Scientist: The target is UDP-N-acetylmuramoyl-L-alanyl-D-glutamate--2,6-diaminopimelate ligase, from a bioreactor metagenome.

Target sequence: MLKAKPMVVIDGAHNIDGIKSLKNSISTYFKYNKFILIMGILSDKQVDDMVKVITPEASNIITVTPPSYRAENSSGLVEIIKKYNPNCEAIENYKEAYGKALSYANENDLILICGSLYMVGEMRKVVRNQ

Starting antibody Fv, with heavy (HC) and light (LC) chains each numbered sequentially: VH: EVQLQESGPSLVKPSQTLSLTCSVTGDSVTDVVWSWIRKFPGNKLEYMGYITPKGRTQYHPSLKSRISITRDTSKNQYYLQLNSVTTEDTATYYCARAVIDYWGQGTSVTVSS VL: DIVLTQSPATLSVTPGDSVSLSCRASQSVNKQVHWYQQKSHESPRLLIKYASKSASGIPSRFSGSGSGTDFTLSINSVETEDFGMYFCQQTYTALITFGGGTKLEIK

Co-folded model of the target and the binder:
């Protein structure tokens, strides 16, 4: 947890087991009103399964592209997510993505940033610098 | 193969509640978003709302006081309830998978005295 | 609400003609426009998703283009089974909306 109001949680969950664990942890250990998701993941066969687990409960979803040639493009990730939660948009600039998530959040809400360790590292800097 | 079948009354009186059932085969009502759409006389389509895999719903603002979308995961069905209908609710009603990759067969509903 | 305006309302063509159907959004919807075909007495069928991606099993004569506010469905060499209604849809906002439709009919 990087921030308390709104809560900002960054996690490097990037495969199906990691995503399932993350979902269970936020449900079990965090109290929040609504939850906003920023997600950027690498392309692989588990993308659809991971999205199905974490996205349906989110109030708003923002996709980003990790800095990797293996990345799932943010627009392509939107298409996958829309099967499970239509309230999803792509934002390539990490600072803009975080700013948009803040605009959706009230002080009792959760902003969850998850996916590729490459993206997580960059987002940690964005959150700390505000 | 995914198949969607609407069922319910074809005639409803004004001020009554319209209740429709969508029976789903080849997929689960908890796997993706499931939608209700209606087509008015004159070919106008209106997206009425959806239910997510975790049961979160979203409704068209003009319907939000009268509409309910629910599901029964044990029967693999989801439902439309539209309260206080008027003749303006006369339409063909479709259930649909996601937003949208499969449409149901459609069921014609007339609201008339 | 995002309004989708389809033009023309009716398009009369001979089989073998190539045609373009327009969908114009009242504000940008990026590439989140989808196209459906509805023949008489049938349910709608998805043709094109996300402006330009063909749905599964759709003949290659159907293609889509556009981004932002202006979108086009193209049918290269219309066949007799292509006559019917065509609708565009946007999913950019939570309030999903459809266009008014274009009727493709035999000349």
């Amino acid at each position: 947890m990087l921030k308390a109001k709104p809560m900002v949680v960054i996690d490097g969950a990037h495969n199906i087991d990691g995503i399932k664990s993350l979902k269970n942890s936020i449900s079990t250990y965090f109290k929040y009103n609504k939850f906003i998701l920023i997600m950027g993941i690498l392309s692989d066969k588990q993308v659809d399964d991971m999205v199905k687990v974490i996205t349906p409960e989110a109030s708003n979803i923002i996709t980003v592209t990790p800095p990797s040639y293996r990345a799932e493009n943010s627009s392509g990730l939107v298409e996958i997510i829309k099967k499970y939660n239509p309230n999803c948009e792509a934002i390539e600039n990490y600072k803009e993505a975080y700013g948009k998530a803040l605009s959706y959040a009230n002080e009792n809400d959760l902003i969850l940033i998850c996916g590729s360790l490459y993206m997580v590292g960059e987002m940690r800097k964005v959150v700390r610098n505000q | 193969e995914v198949q969607l079948q609407e069922s319910g009354p074809s005639l409803v009186k004004p001020s009554q509640t319209l209740s429709l059932t969508c029976s789903v085969t080849g997929d689960s009502v908890t796997d993706v978003v499931w939608s209700w759409i209606r087509k008015f006389p004159g070919n106008k389509l209106e997206y009425m709302g959806y239910i997510t895999p975790k049961g979160r719903t979203q409704y068209h603002p003009s319907l939000k006081s009268r509409i309910s979308i629910t599901r029964d995961t044990s029967k693999n069905q989801y439902y439309l309830q539209l309260n206080s209908v008027t003749t303006e609710d006369t339409a063909t009603y479709y259930c649909a998978r996601a937003v949208i990759d499969y449409w149901g067969q459609g069921t014609s509903v007339t609201v008339s005295s | 609400d995002i309004v989708l305006t389809q033009s023309p309302a009716t398009l009369s063509v001979t089989p073998g003609d190539s045609v373009s159907l327009s969908c114009r959004a009242s504000q940008s919807v990026n590439k989140q426009v989808h196209w459906y075909q509805q023949k008489s007495h049938e349910s709608p069928r998805l043709l094109i998703k996300y402006a330009s991606k063909s749905a599964s099993g759709i003949p290659s004569r159907f293609s889509g283009s556009g981004s932002g506010t202006d979108f086009t469905l193209s049918i290269n060499s219309v066949e007799t089974e292509d006559f019917g209604m065509y609708f565009c849809q946007q999913t950019y906002t939570a309030l999903i909306t459809f266009g008014g439709g274009t009727k493709l009919e035999i000349k």

Colleague: Every structure and outcome here is a computed prediction, with no laboratory measurement behind it.

Scientist: Is the mutant with HC tyrosine 50 to arginine and HC threonine 52 to isoleucine worse at binding than the starting design?

Colleague: Yes, it is predicted to be far worse, so the starting design remains the incumbent. In CDR-H2, HC Tyr50 rests against target Pro86, while HC Thr52 grazes target Pro56 and Tyr84. Losing an aromatic ring against proline may hurt, but the mutant has no reliable pose, and neither mutation is tested alone.

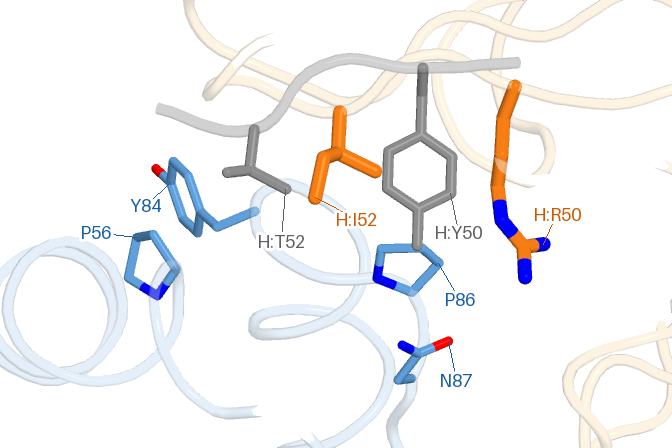
HC tyrosine 50 to arginine and threonine 52 to isoleucine, with old side chains gray, new ones orange, and target Pro56, Tyr84, Pro86 and Asn87 blue. Each close-up shows one of several predicted models, with close polar atoms joined by dashes; the text follows the consensus of the predictions, so the two can differ.

Scientist: Does HC valine 32 to methionine bring about stronger binding?

Colleague: No, predicted binding about matches the incumbent's, and valine stays. Either side chain at this CDR-H1 position lies against target Lys83, so methionine's extra length appears to add little.

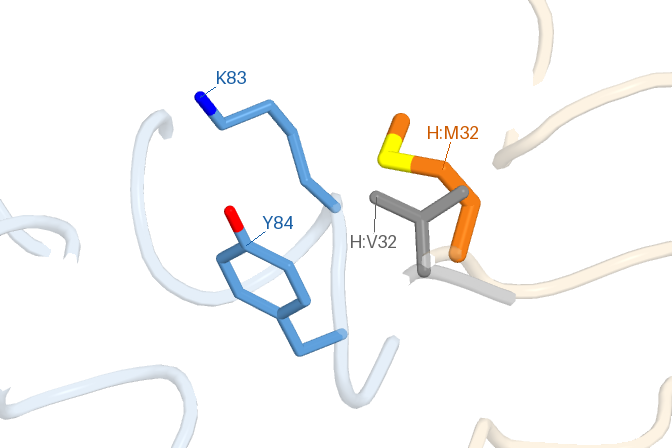
HC valine 32 to methionine, with target Lys83 and Tyr84.

Scientist: Would LC tyrosine 50 to phenylalanine compromise the hold on the target?

Colleague: Unlikely; the modelled hold stays about the same, and the incumbent stands. Both rings pack against target Glu79 from CDR-L2, which suggests that the hydroxyl is dispensable here.

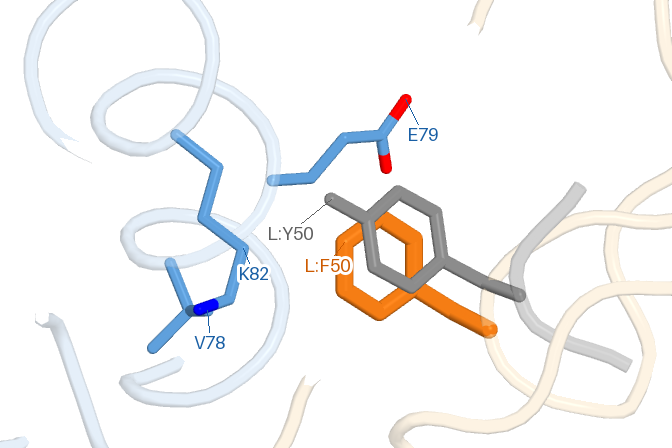
LC tyrosine 50 to phenylalanine, with target Val78, Glu79 and Lys82.

Scientist: How is binding affected by HC aspartate 31 to proline with LC tyrosine 92 to serine?

Colleague: Very negatively, by prediction, so neither is kept. HC Asp31 in CDR-H1 forms a salt bridge with target Lys52, and LC Tyr92 in CDR-L3 just brushes target Lys82. Proline removes the charge and restricts the backbone, while serine removes a large ring. Either could matter, but the mutant cannot be placed with confidence.

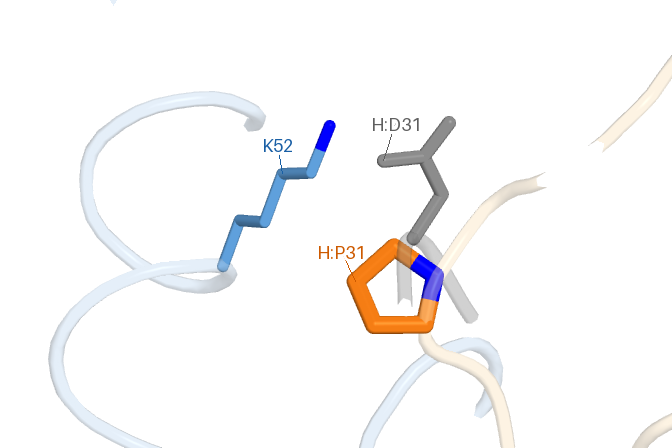
HC aspartate 31 to proline, with target Lys52.

Scientist: What would you expect from HC aspartate 31 to asparagine with LC isoleucine 96 to alanine?

Colleague: Stronger predicted binding, making this mutant the incumbent. HC Asn31 replaces the salt bridge to target Lys52 with a hydrogen bond, so the charge seems unnecessary. LC residue 96, in CDR-L3, has no steady target contact before or after. Nearby, LC Tyr92 gains a backbone hydrogen bond with target Lys82, and LC Ala94 meets target Pro86 as HC Val99 leaves it. The smaller alanine may let the loop settle differently, though the credit cannot be divided between the mutations.

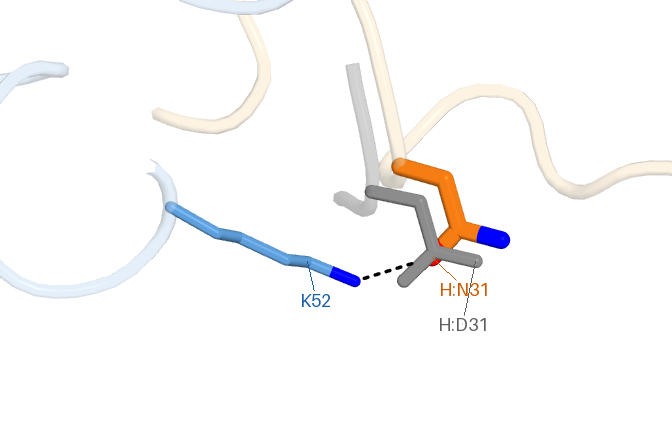
HC aspartate 31 to asparagine, with target Lys52.

Scientist: Is the mutant with HC valine 33 to glutamine and LC lysine 53 to glutamine a worse binder than this incumbent?

Colleague: Yes, it is computed to be worse and is dropped. In CDR-H1, HC Gln33 keeps the backbone-to-backbone hydrogen bond with target Lys83 and the contact with Pro86, but loses valine's packing against Lys83 and Tyr84. In CDR-L2, neutral LC Gln53 only skims target Glu79, where lysine makes a salt bridge. Either loss could explain the result.

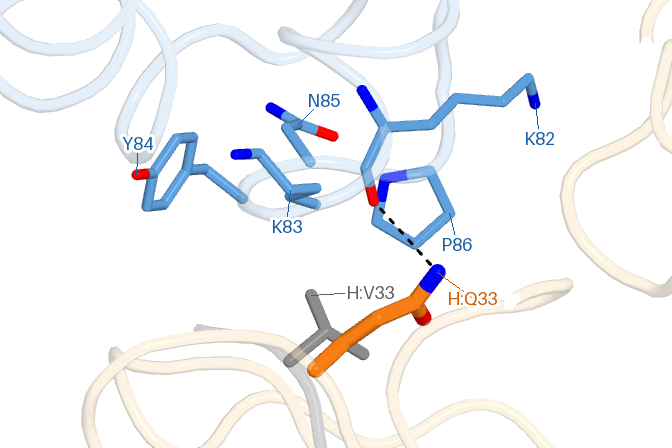
HC valine 33 to glutamine, with target Lys82 through Pro86.

Scientist: Does HC valine 32 to tyrosine with HC lysine 54 to glutamate give stronger binding?

Colleague: No, predicted binding weakens, and the incumbent stays. HC Tyr32 touches target Lys83 and Tyr84, as valine does. In CDR-H2, HC Glu54 removes a positive charge near target Lys23 and still lies against target Pro56 and Glu57. That may exchange one repulsion for another, now between glutamates, although the bulky tyrosine could also be responsible.

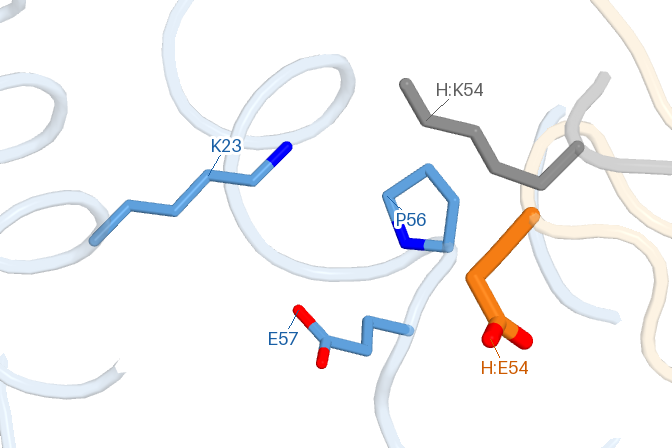
HC lysine 54 to glutamate, with target Lys23, Pro56 and Glu57.

Scientist: Would HC tyrosine 50 to arginine with LC tyrosine 92 to arginine compromise the hold?

Colleague: Yes, severely in the prediction, so both are discarded. In the incumbent, HC Tyr50 sits against target Pro86 and LC Tyr92 has its backbone hydrogen bond with target Lys82. The mutant yields no trustworthy pose. Added positive charge may suit this lysine-bearing surface poorly. Both mutants containing HC Arg50 fare badly, which casts suspicion on it without isolating it.

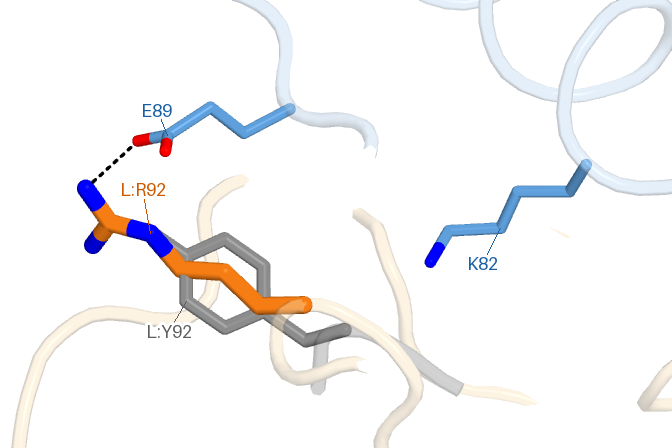
LC tyrosine 92 to arginine, with target Lys82 and Glu89.

Scientist: How is binding affected by HC tyrosine 50 to tryptophan?

Colleague: Hardly at all, as modelled, so tyrosine stays. Tryptophan keeps the contact with target Pro86 and reaches Asn87. HC Gln58 also gains a hydrogen bond to target Asn87, and HC Val99 returns to target Pro86. Either aromatic ring seems to serve, and the contacts do not explain why the additions bring no gain.

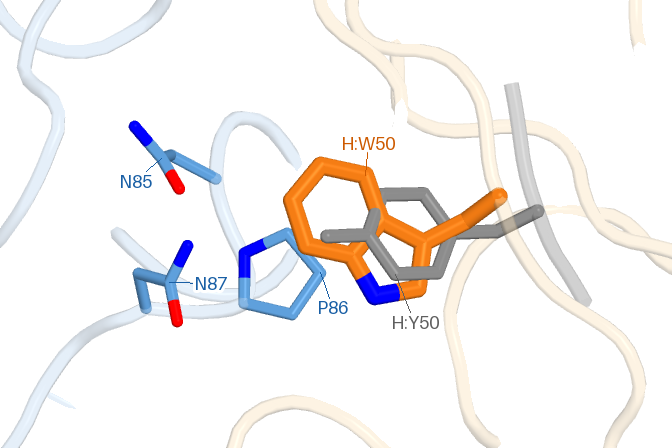
HC tyrosine 50 to tryptophan, with target Asn85, Pro86 and Asn87.

Scientist: What would you expect HC threonine 52 to histidine to do to binding, if anything?

Colleague: It is expected to weaken it, so threonine is retained. Threonine scarcely reaches target Tyr84, whereas histidine presses against target Pro56 and hydrogen-bonds to its backbone. HC Gln58 gains a hydrogen bond to target Asn87, but HC Val33 loses its packing against target Lys83. The larger side chain may win its contacts at the expense of a more valuable one.

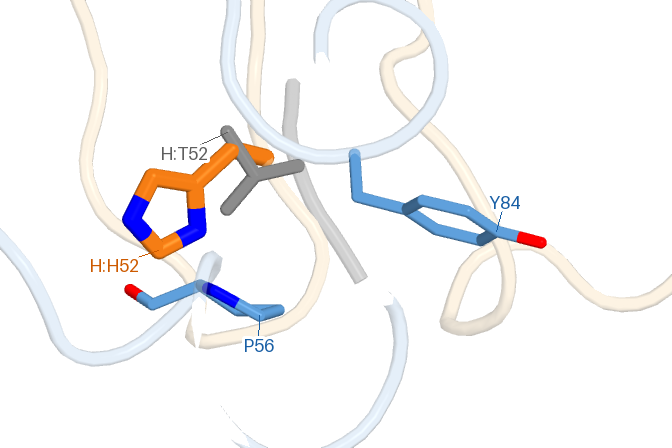
HC threonine 52 to histidine, with target Pro56 and Tyr84.

Scientist: Is the mutant with HC valine 99 to threonine and LC tyrosine 92 to valine worse at binding?

Colleague: No, it is predicted to be better and becomes the incumbent. In CDR-H3, HC Thr99 grazes target Lys82, where valine has no steady contact. LC Val92 gives up the backbone hydrogen bond with target Lys82 and leans on target Glu89. LC Asn30 and Gln32 gain hydrogen bonds to the backbone of target Ala90, and LC Lys49 takes over the salt bridge to target Glu79 from LC Lys53. Meanwhile, HC Asn31 loses its bond to target Lys52, and HC Lys54 its packing against target Glu57. The pair may help by seating the LC better.

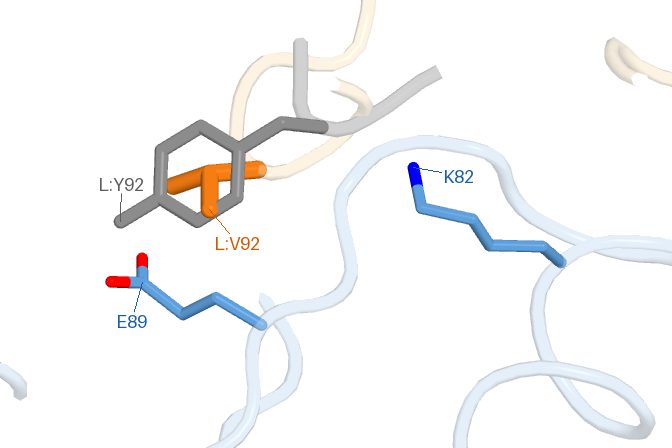
LC tyrosine 92 to valine, with target Lys82 and Glu89.

Scientist: Does LC asparagine 30 to serine with LC tyrosine 50 to arginine strengthen binding?

Colleague: No, computed binding weakens greatly, and neither is kept. In CDR-L1, LC Ser30 hydrogen-bonds to target Ser75 instead of the Ala90 backbone. LC Arg50 forms a salt bridge with target Glu79 but lacks tyrosine's packing against Ser75 and Val78. The pose shifts: HC Lys54 regains target Glu57, while LC Gln32 loses its bond to target Ala90 and LC Lys49 its bridge to target Glu79. The new salt bridge seems merely to replace an existing one.

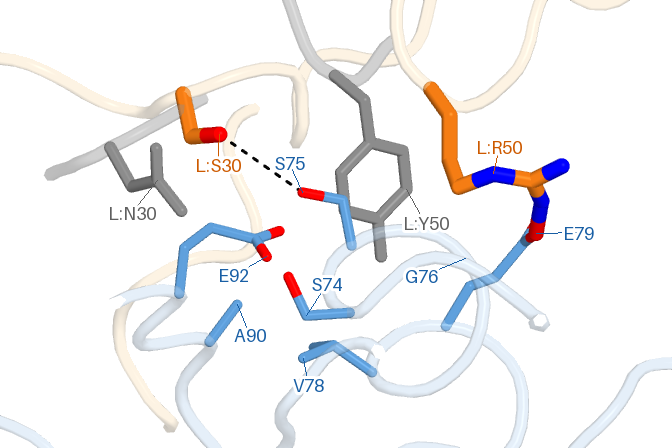
LC tyrosine 50 to arginine and asparagine 30 to serine, with target residues including Ser75, Val78, Glu79 and Ala90.

Scientist: Would HC proline 53 to isoleucine compromise the hold?

Colleague: Unlikely; the hold is predicted to tighten, and this mutant becomes the incumbent. Proline at this CDR-H2 position packs only against target Tyr84, while isoleucine also reaches Lys52 and Pro56. The branched hydrocarbon probably fits better over the two rings and the nonpolar part of the lysine.

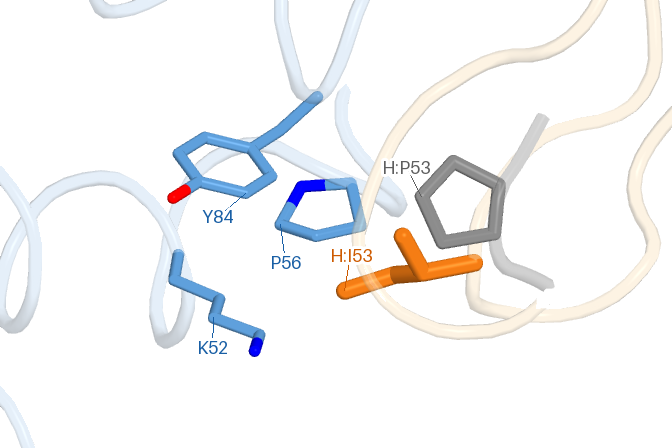
HC proline 53 to isoleucine, with target Lys52, Pro56 and Tyr84.

Scientist: How is binding affected by HC valine 33 to tryptophan with LC valine 92 to histidine?

Colleague: Negatively, by prediction, so the incumbent stands. HC Trp33 lies against target Tyr84, Asn85 and Pro86 and bonds to the Lys82 backbone, but loses valine's hydrogen bond and packing with Lys83. LC residue 92 only brushes target Cys88 and Glu89 either way. HC Lys54 leaves target Lys23 and forms a salt bridge with Glu57, and LC Lys53 forms one with target Glu79. However, HC Ile53 loses target Lys52, and LC Asn30 its bond to target Ala90. Tryptophan's bulk may disturb the fit, though histidine could contribute.

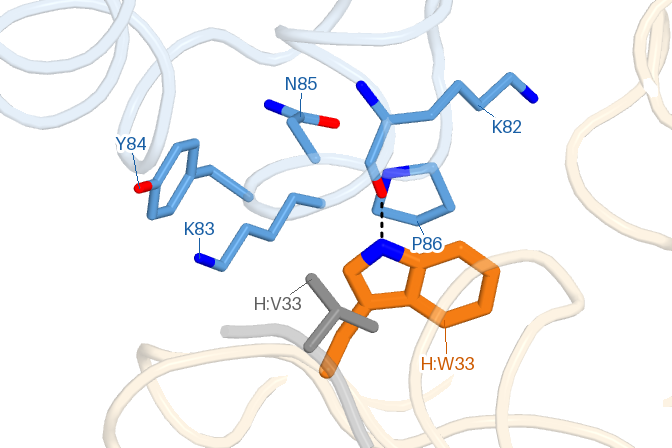
HC valine 33 to tryptophan, with target Lys82 through Pro86.

Scientist: Which design is best overall?

Colleague: The incumbent, which is predicted to bind far better than the start, with a confidently modelled interface. It carries HC aspartate 31 to asparagine, proline 53 to isoleucine and valine 99 to threonine, plus LC tyrosine 92 to valine and isoleucine 96 to alanine.

Its sequence: VH: EVQLQESGPSLVKPSQTLSLTCSVTGDSVTNVVWSWIRKFPGNKLEYMGYITIKGRTQYHPSLKSRISITRDTSKNQYYLQLNSVTTEDTATYYCARATIDYWGQGTSVTVSS VL: DIVLTQSPATLSVTPGDSVSLSCRASQSVNKQVHWYQQKSHESPRLLIKYASKSASGIPSRFSGSGSGTDFTLSINSVETEDFGMYFCQQTVTALATFGGGTKLEIK

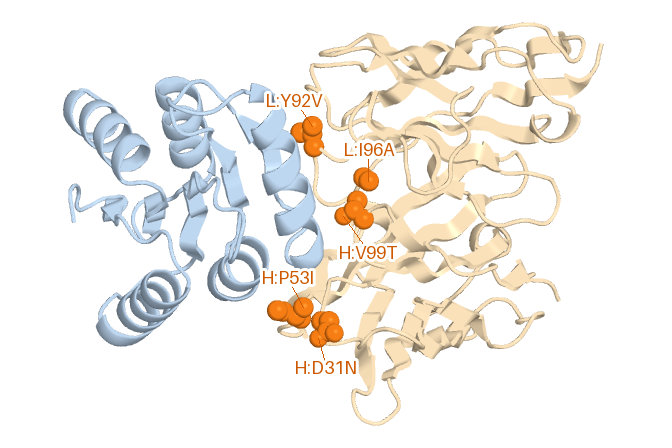
The whole final complex, with the target pale blue, the binder pale orange and side chains that differ from the start as orange spheres.

Scientist: What does this target want from a binder?

Colleague: On the HC, the predictions favor compact, nonpolar Val33 against target Lys83, Tyr84 and Pro86, with its backbone bonded to that of Lys83. They also favor an aromatic ring at HC 50 against target Pro86, and hydrophobic HC Ile53 across target Lys52, Pro56 and Tyr84, the only gain traced to a single mutation.

On the LC, they favor an aromatic residue at 50 against the target helix at Ser75, Val78 and Glu79, and a lysine pairing with that glutamate. The amides of LC Asn30 and Gln32 bond to the target backbone at Ala90, while LC Thr91 holds target Lys82. The smaller LC Val92 and Ala96 are supported only alongside HC Thr99 and Asn31, respectively.

The predictions argue against histidine at HC 52. Less certainly, since these come from paired mutations, they disfavor arginine at position 50 of either chain, proline at HC 31, glutamine or tryptophan at HC 33, and glutamate at HC 54. An added hydrogen bond or salt bridge seems a poor trade here when it costs existing packing.